# Fitting a nanobody to a PTS transporter IIB subunit

The surface this nanobody covers on the PTS system transporter subunit IIB is the exposed edge of a β-strand and the helices and loops beside it. Aromatic and aliphatic side chains mingle there with acidic ones. The binder's CDR3 loop pairs with the strand, while part of its framework rests alongside.

Target sequence: MNKKIVAVCESERSLNSLKMAANDLGFDLVYEIQENDNIKNELSIYDIEDASIVLFVTSDSIESIEKIDRFIDREFYEVDPKYIIEDAKSIVSEILIDLN

Starting nanobody: QLQLVESGGGLVQPGGSLRLSCEASGFTIDDYSQGWYRQAPGKQRELVAFIRDDGGTDYADSVKGRFTISRDNAKNTVYLQMNSLRPEDTAIYYCAAQVKREPFTVYYWGKGTPVTVSS

Folding the sequences together gives this model.
């Protein structure tokens, strides 16, 4: 079973936590970082459509996310970065339970 | 699972009124809020009106006094009554739902209904 996470992160710190969790749980992780209205490593619509989980790691409202229109055909999860930094593995596991 | 379907958009003259509807199906969760967003050509999506699970409402300053959001729980439908419409209200209007499943929030979007205000 391929588990793919597509993530939009507001910082390298939360992304690094997700990378560790992905490795521990056996996930493929594809990601971008949005800082100060700039997108690094911009996700393609193909990646988003193919994802098992679409996750926003942000403390801001979703209308402040750049190019949000790429995601509007997907249900997606939003979580405050502090929870990801504290224990990304726990958060991803809870999302997997919610999806099943 | 959760699906949102908008209706009621169309062409209307300045000063006119429209009522948008958003019917929700597949809700089986603890807690949700619903709202309306709009996106004009070449502009970012903005919040228009929001109704929380406790019935509290919030409005963008640009629509206060002209638009009213309401909910009919028996029909699983949220409405946006838009009065005194102006050309700057022209946009695609999207229904959205926020579902809290601590510690995360799940977001769902409708596909949008276009509104054009033009003489």
């Amino acid at each position: 079973m391929n588990k793919k996470i597509v993530a939009v992160c507001e910082s390298e710190r939360s992304l690094n936590s997700l990378k560790m969790a992905a490795n521990d749980l056996g996930f493929d992780l594809v990601y971008e970082i949005q800082e100060n209205d700039n997108i690094k490593n911009e996700l393609s619509i193909y990646d988003i459509e193919d994802a098992s989980i679409v996750l926003f790691v942000t403390s801001d409202s979703i209308e402040s996310i750049e190019k949000i229109d790429r995601f509007i055909d997907r249900e997606f999860y939003e979580v405050d970065p502090k929870y990801i930094i504290e224990d990304a593995k726990s958060i991803v596991s809870e999302i997997l339970i919610d999806l099943n | 699972q959760l699906q949102l379907v908008e209706s009621g958009g169309g062409l209307v003259q300045p000063g006119g009124s429209l009522r948008l509807s958003c019917e929700a199906s597949g809700f089986t969760i603890d807690d949700y809020s619903q709202g309306w967003y709009r996106q004009a050509p070449g502009k970012q999506r903005e919040l228009v009106a929001f109704i929380r699970d406790d019935g509290g409402t919030d409005y963008a300053d640009s629509v206060k006094g002209r638009f009213t959001i309401s909910r009919d729980n028996a029909k699983n439908t949220v409405y946006l009554q838009m009065n005194s419409l102006r050309p700057e209200d022209t946009a695609i209007y999207y229904c959205a739902a926020q579902v809290k499943r601590e510690p995360f929030t799940v977001y769902y979007w409708g596909k949008g209904t276009p509104v054009t205000v033009s003489s």

Nothing here is measured experimentally: structures and binding effects are all computed predictions. Residues are numbered sequentially along each chain, not by an antibody scheme. Each candidate is built from and compared with the reference, the best design so far.

## 1. Tyr107→Ala

Binder Tyr107 packs against target Ile62, Phe76 and Glu78, and hydrogen-bonds to Glu78 and the Phe76 backbone. What happens when it becomes alanine?

The change is predicted to weaken binding and is dropped. No reliable binding pose emerges. Alanine can still form backbone bonds, so the missing side-chain contacts are the likely cause.

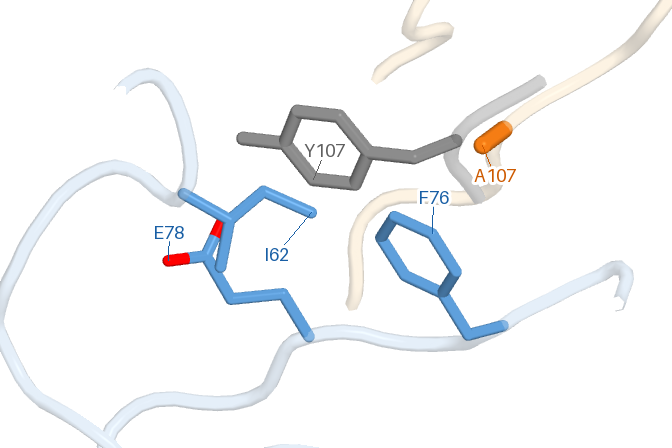
Tyr107→Ala, with the old side chain gray, the new one orange, and target Ile62, Phe76 and Glu78 blue. Here and below, any dashes link polar atoms that lie close in one sampled model; only those that persist from model to model count as bonds in the text.

## 2. Val106→Ile

Binder Val106 rests on target Tyr77. Does an extra carbon matter?

Predicted binding is about the same, so valine stays. Isoleucine touches the same tyrosine, while binder Phe104 loses contact with target Asp98. Either β-branched side chain seems adequate.

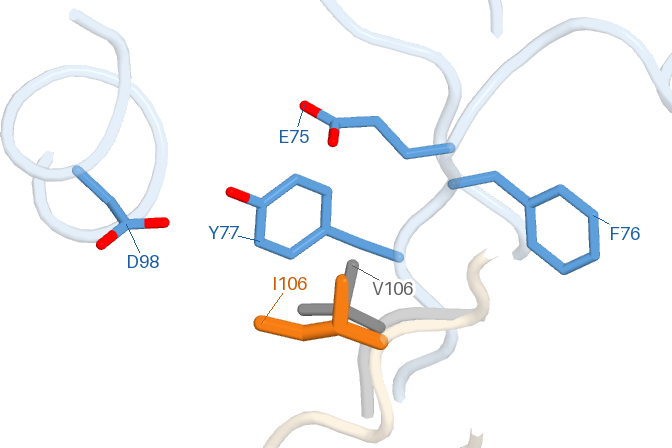
Val106→Ile with target Glu75, Phe76, Tyr77 and Asp98.

## 3. Phe104→Asp + Tyr108→Asn

Binder Phe104 sits among target Tyr77, Glu94, Ile95 and Asp98, and binder Tyr108 lies against target Glu75. How do smaller, polar residues fare?

The modelled interface deteriorates sharply, and both changes are discarded. The new contacts are uncertain. Aspartate may be repelled by the nearby acids, but its effect cannot be separated from that of Asn108.

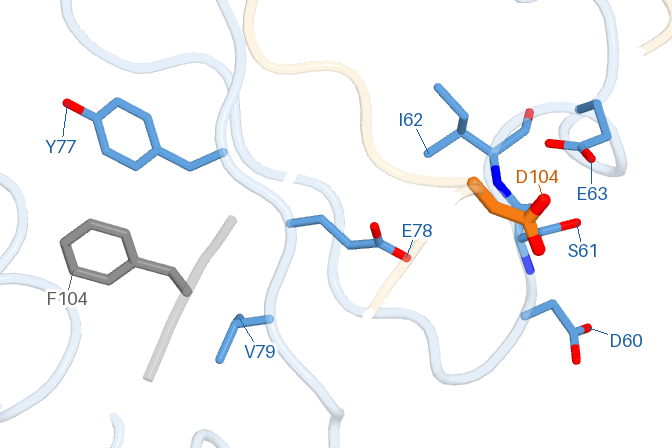
Phe104→Asp, laid onto the earlier design's pose, with target residues including Ile62, Tyr77, Glu78 and Val79.

## 4. Thr105→Lys

Binder Thr105 shares a backbone hydrogen bond with target Glu78. What does a positive charge do here?

Expected binding holds level, and the reference keeps threonine. Lysine preserves the bond but forms no salt bridge, which suggests the backbone is doing the work.

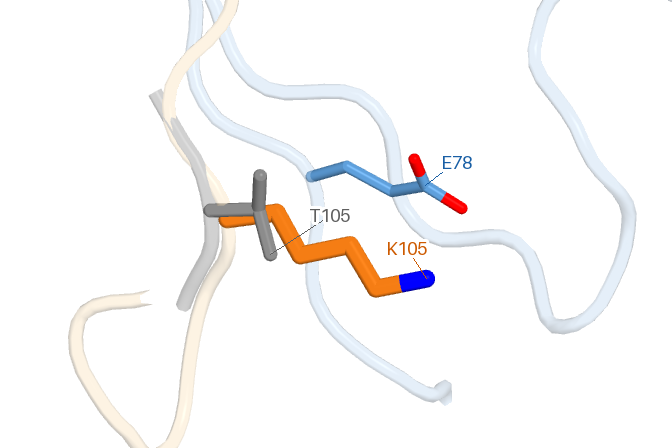
Thr105→Lys beside target Glu78.

## 5. Thr105→His + Val106→Tyr

These binder neighbours meet the backbone of target Glu78 and the side of target Tyr77, respectively. What if both carry rings?

This candidate is expected to be a much weaker binder and is set aside. It cannot be placed with confidence. Crowding, or losing two strand-favoring residues, might disturb the pairing, though neither change alone can be blamed.

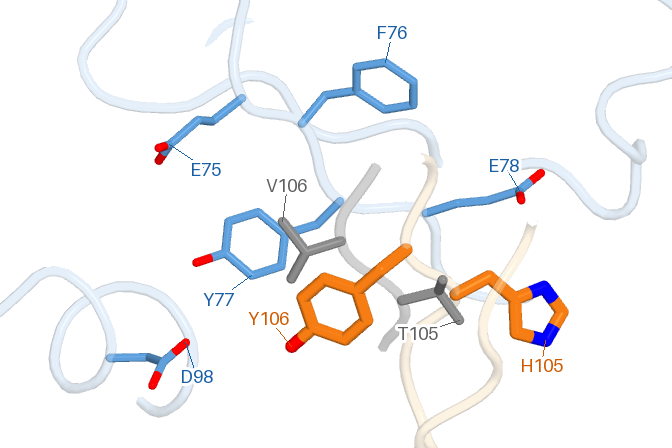
Thr105→His + Val106→Tyr with target Glu75 through Glu78 and Asp98.

## 6. Phe104→Asn

Binder Phe104 spans target Tyr77 and the helix bearing Glu94, Ile95 and Asp98. How does a neutral amide compare?

Asparagine is predicted to weaken binding greatly, so phenylalanine remains. The pose is unresolved, but a short polar group probably cannot replace the ring's hydrophobic packing.

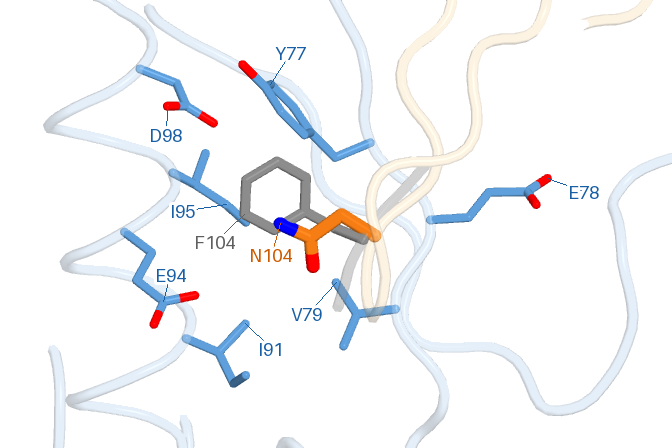
Phe104→Asn with target residues including Tyr77, Glu94, Ile95 and Asp98.

## 7. Arg101→Pro

In CDR3, binder Arg101 lies against target Asp98 and forms a salt bridge with it. What follows from proline?

A far weaker binder is expected, and arginine is retained. No dependable pose is found. Proline removes the charge and restricts the backbone, and either could be responsible.

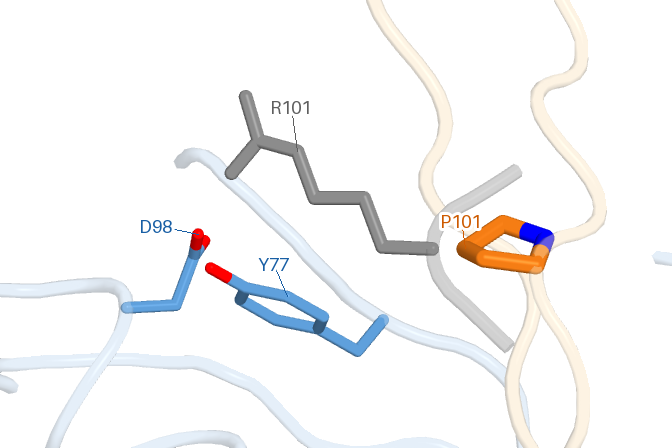
Arg101→Pro with target Tyr77 and Asp98.

## 8. Arg101→Glu + Phe104→Tyr

Binder Arg101 pairs with target Asp98, which binder Phe104 also touches, along with target Tyr77, Glu94 and Ile95. What comes of reversing the charge and adding a hydroxyl?

Together they are predicted to weaken binding, and neither is kept. With the placement uncertain, repulsion from Asp98 and an awkwardly buried hydroxyl both remain possible explanations.

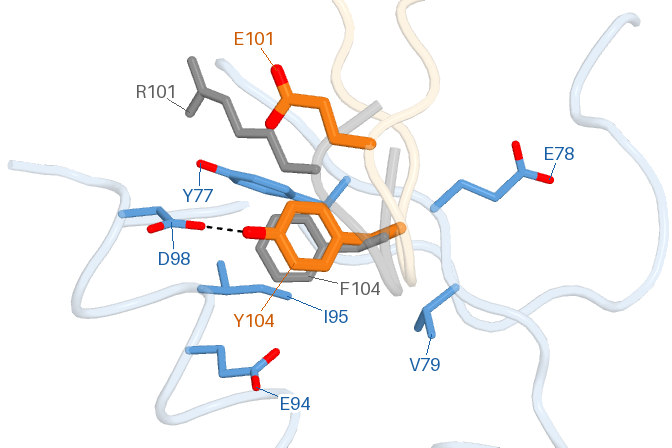
Arg101→Glu + Phe104→Tyr with target residues including Tyr77, Glu94, Ile95 and Asp98.

## 9. Phe104→Arg

Two of binder Phe104's partners, target Glu94 and Asp98, are acidic. Does arginine suit them?

The modelled interface deteriorates badly, leaving the reference as it is. The binder finds no convincing position. This site apparently values nonpolar packing around target Tyr77 and Ile95 above complementary charge.

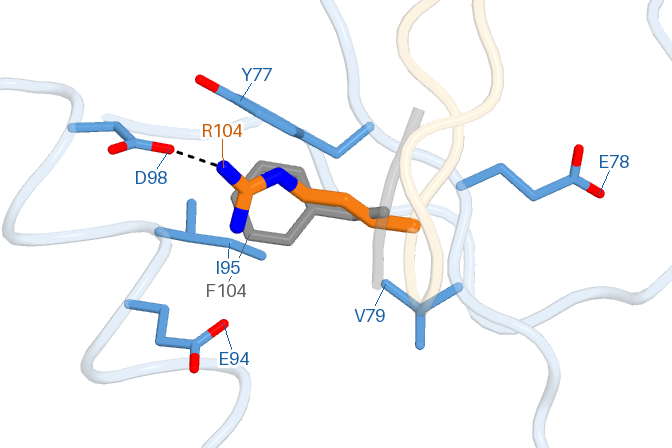
Phe104→Arg with target residues including Tyr77, Glu94, Ile95 and Asp98.

## 10. Thr105→Ile + Tyr107→His

Binder Thr105 bonds to the backbone of target Glu78, while binder Tyr107 contacts target Ile62, Phe76 and Glu78. What do a more hydrophobic residue and a smaller ring bring?

Predicted binding is essentially unchanged, so the pair is not adopted. Ile105 adds packing against Glu78, whereas His107 gives that packing up but keeps tyrosine's hydrogen bonds. Target Ile91 trades binder Pro103 for Phe104, which leaves target Asp98. Gains and losses may cancel.

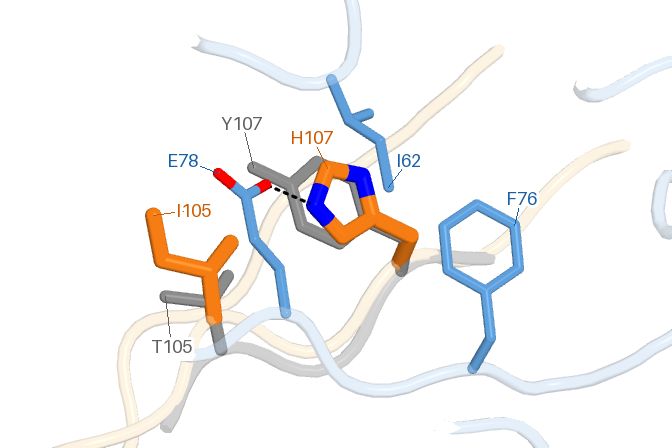
Thr105→Ile + Tyr107→His with target Ile62, Phe76 and Glu78.

## 11. Phe104→Arg + Tyr108→Lys

Binder Phe104's contacts include target Glu94 and Asp98, and binder Tyr108 touches target Glu75. How do two positive charges fare near these acids?

The candidate is expected to be a weaker binder and is dropped. Its pose is too uncertain to show salt bridges. The charges presumably do not repay the lost aromatic packing.

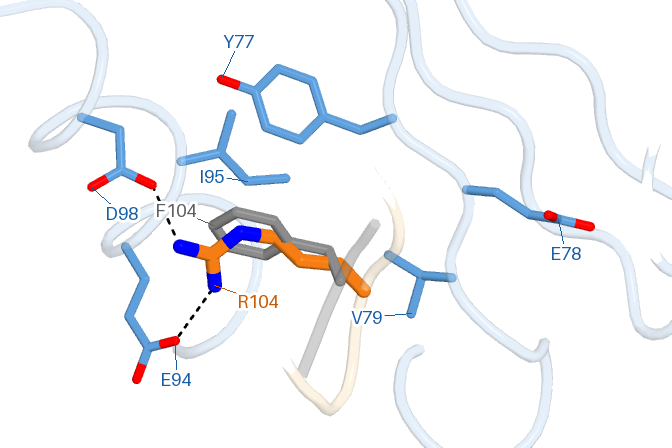
Phe104→Arg with target residues including Tyr77, Val79, Glu94 and Asp98.

## 12. Pro103→His

Binder Pro103, in CDR3, leans on target Tyr83 and Ile91. What does histidine do in its place?

The modelled interface improves, and this candidate becomes the reference. His103 keeps both contacts and adds a hydrogen bond to target Glu94, a plausible source of the gain. Elsewhere, binder Tyr94 meets target Ile72, and binder Arg101 loses its packing against target Asp98 but keeps the salt bridge.

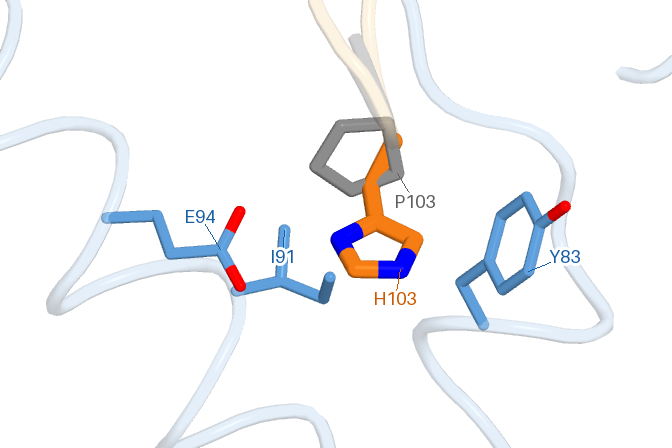
Pro103→His with target Tyr83, Ile91 and Glu94.

## 13. Thr105→Ile + Tyr107→His

Binder Thr105 still pairs with target Glu78, and binder Tyr107 still contacts target Ile62, Phe76 and Glu78. How does this pair of changes behave alongside His103?

Now it is predicted to strengthen binding, and both changes join the reference. Ile105 again packs against Glu78, and this time His107 retains all of tyrosine's contacts. That may explain the difference from candidate 10, although neither change can be credited separately.

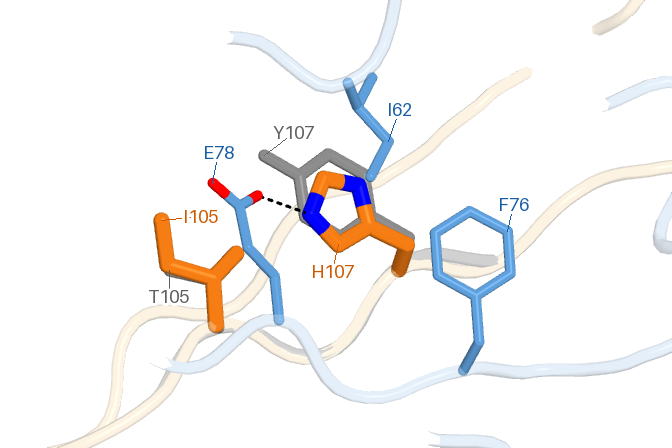
Thr105→Ile + Tyr107→His beside target Ile62, Phe76 and Glu78.

## 14. Tyr32→Asn

Binder Tyr32, in CDR1, makes no lasting contact with the target. Does replacing it matter?

A much stronger binder is expected, and Asn32 is carried forward. It makes no lasting contact either, but the framework's contacts shift. Binder Tyr37 moves from target Glu63 to Ile65, binder Arg45 gains a salt bridge to target Asp73, and binder Trp109 reaches target Ile68. Binder His107 leaves target Ile62. The effect is presumably indirect, and the contacts do not reveal how it arises.

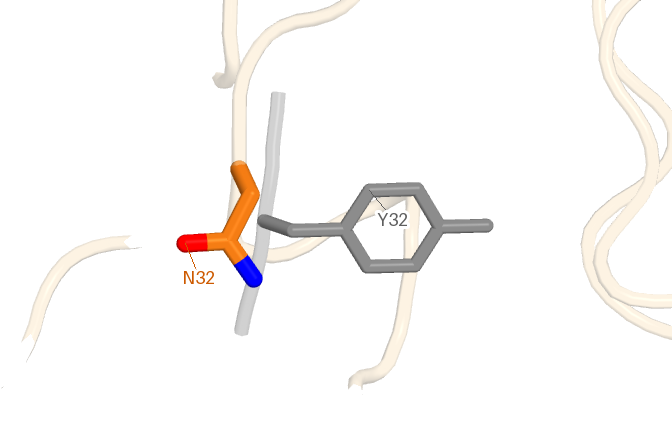
Tyr32→Asn, with no target residue close enough to draw.

## 15. Ile105→Arg

Binder Ile105 packs against target Glu78 and bonds to its backbone. What if arginine faces this acid?

The change is predicted to weaken binding, so isoleucine stays. Arginine keeps both interactions and adds a salt bridge, so the contacts do not explain the loss. Perhaps immobilizing and partly dehydrating a long charged chain costs more than the bridge returns.

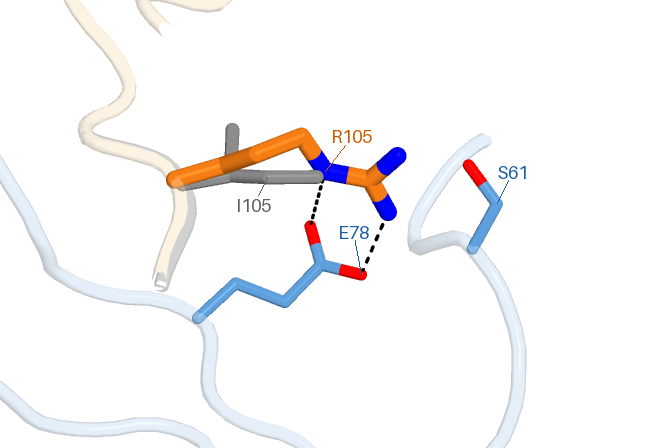
Ile105→Arg with target Ser61 and Glu78.

## 16. Phe104→Trp

Binder Phe104 now touches target Tyr77, Val79, Glu94, Ile95 and Asp98. How does a larger ring fit?

The modelled interface deteriorates, and tryptophan is rejected. It keeps the other partners but loses Val79, suggesting that the bulkier ring seats less well.

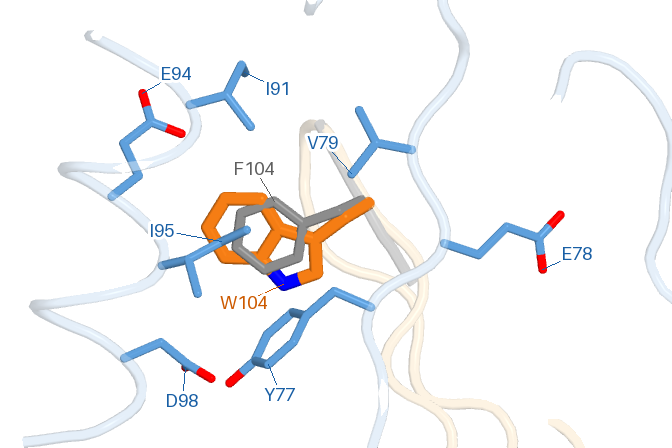
Phe104→Trp with target residues including Tyr77, Val79, Glu94 and Ile95.

## 17. His107→Arg

Binder His107 packs against target Phe76, pairs with its backbone and hydrogen-bonds to target Glu78. What does arginine offer here?

This candidate is expected to be a far weaker binder, and histidine remains. Arginine holds on to Phe76, adds packing and a salt bridge with Glu78, and bonds to the backbone of target Ile62. Those contacts leave the decline unexplained, though a compact ring may suit the site better than a flexible chain.

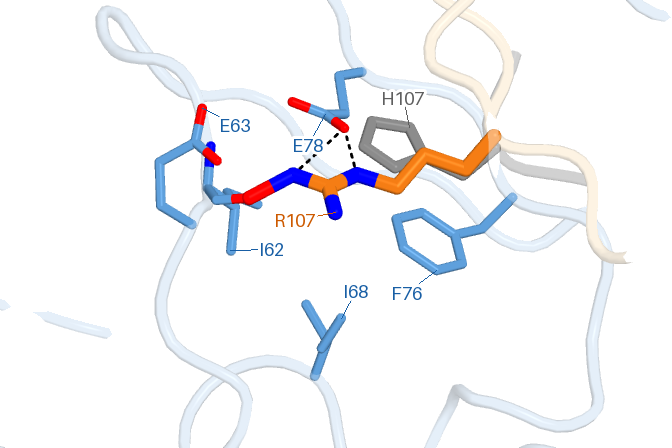
His107→Arg with target residues including Ile62, Phe76 and Glu78.

## 18. Phe104→Leu

Binder Phe104 lies between target Tyr77 and Val79 on the strand and Glu94, Ile95 and Asp98 on the helix. How does an aliphatic side chain compare?

Leucine is predicted to weaken binding and is not kept. It loses Asp98, although binder Arg101 regains packing there. Target Glu94 gains a hydrogen bond from the backbone of binder His103 but also comes near the like charge of binder Glu102, and binder Arg45 loses its bridge to target Asp73. Leucine probably fills the site less completely, letting the loop shift.

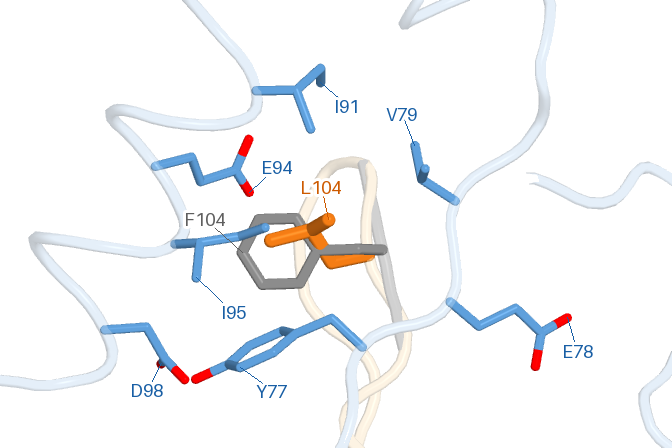
Phe104→Leu with target residues including Tyr77, Val79, Glu94 and Asp98.

## The resulting design

The best design is candidate 14, carrying Tyr32→Asn + Pro103→His + Thr105→Ile + Tyr107→His. It is expected to be a much stronger binder than the starting nanobody, and its interface is modelled with confidence.

Final sequence: QLQLVESGGGLVQPGGSLRLSCEASGFTIDDNSQGWYRQAPGKQRELVAFIRDDGGTDYADSVKGRFTISRDNAKNTVYLQMNSLRPEDTAIYYCAAQVKREHFIVHYWGKGTPVTVSS

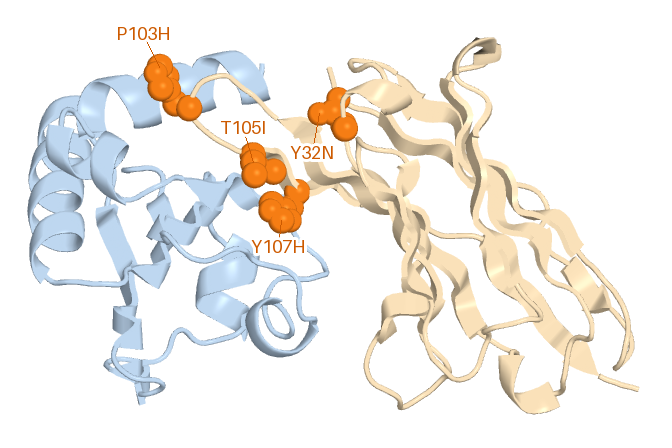
The whole final complex, with the target pale blue, the binder pale orange and side chains that differ from the start as orange spheres.

## What this target wants from a binder

The predictions favor a CDR3 that pairs with the target's strand, joining the backbones of binder positions 105 and 107 to target Glu78 and Phe76. Position 107 prefers a ring that can hydrogen-bond, either tyrosine or histidine. Position 105 is more tolerant, and isoleucine there helps in combination with His107 once His103 is present. Valine or isoleucine serves at 106.

Toward the target's helical face, the predictions favor phenylalanine at binder position 104 over every replacement tried, histidine at 103 to combine packing with a bond to target Glu94, and arginine at 101 opposite target Asp98. Binder Tyr108 covers target Glu75, while framework residues Tyr37, Gln44, Arg45 and Trp109 cover the target's stretch from Ile65 to Asp73. Outside the contact surface, asparagine is strongly preferred to tyrosine at binder position 32.

The predictions argue against removing the rings at 104 and 107, placing proline at 101, or enlarging 105 and 106 together with rings. They also discourage adding positive charge merely because the target is acidic: no candidate with a new lysine or arginine improves predicted binding, even when a salt bridge forms.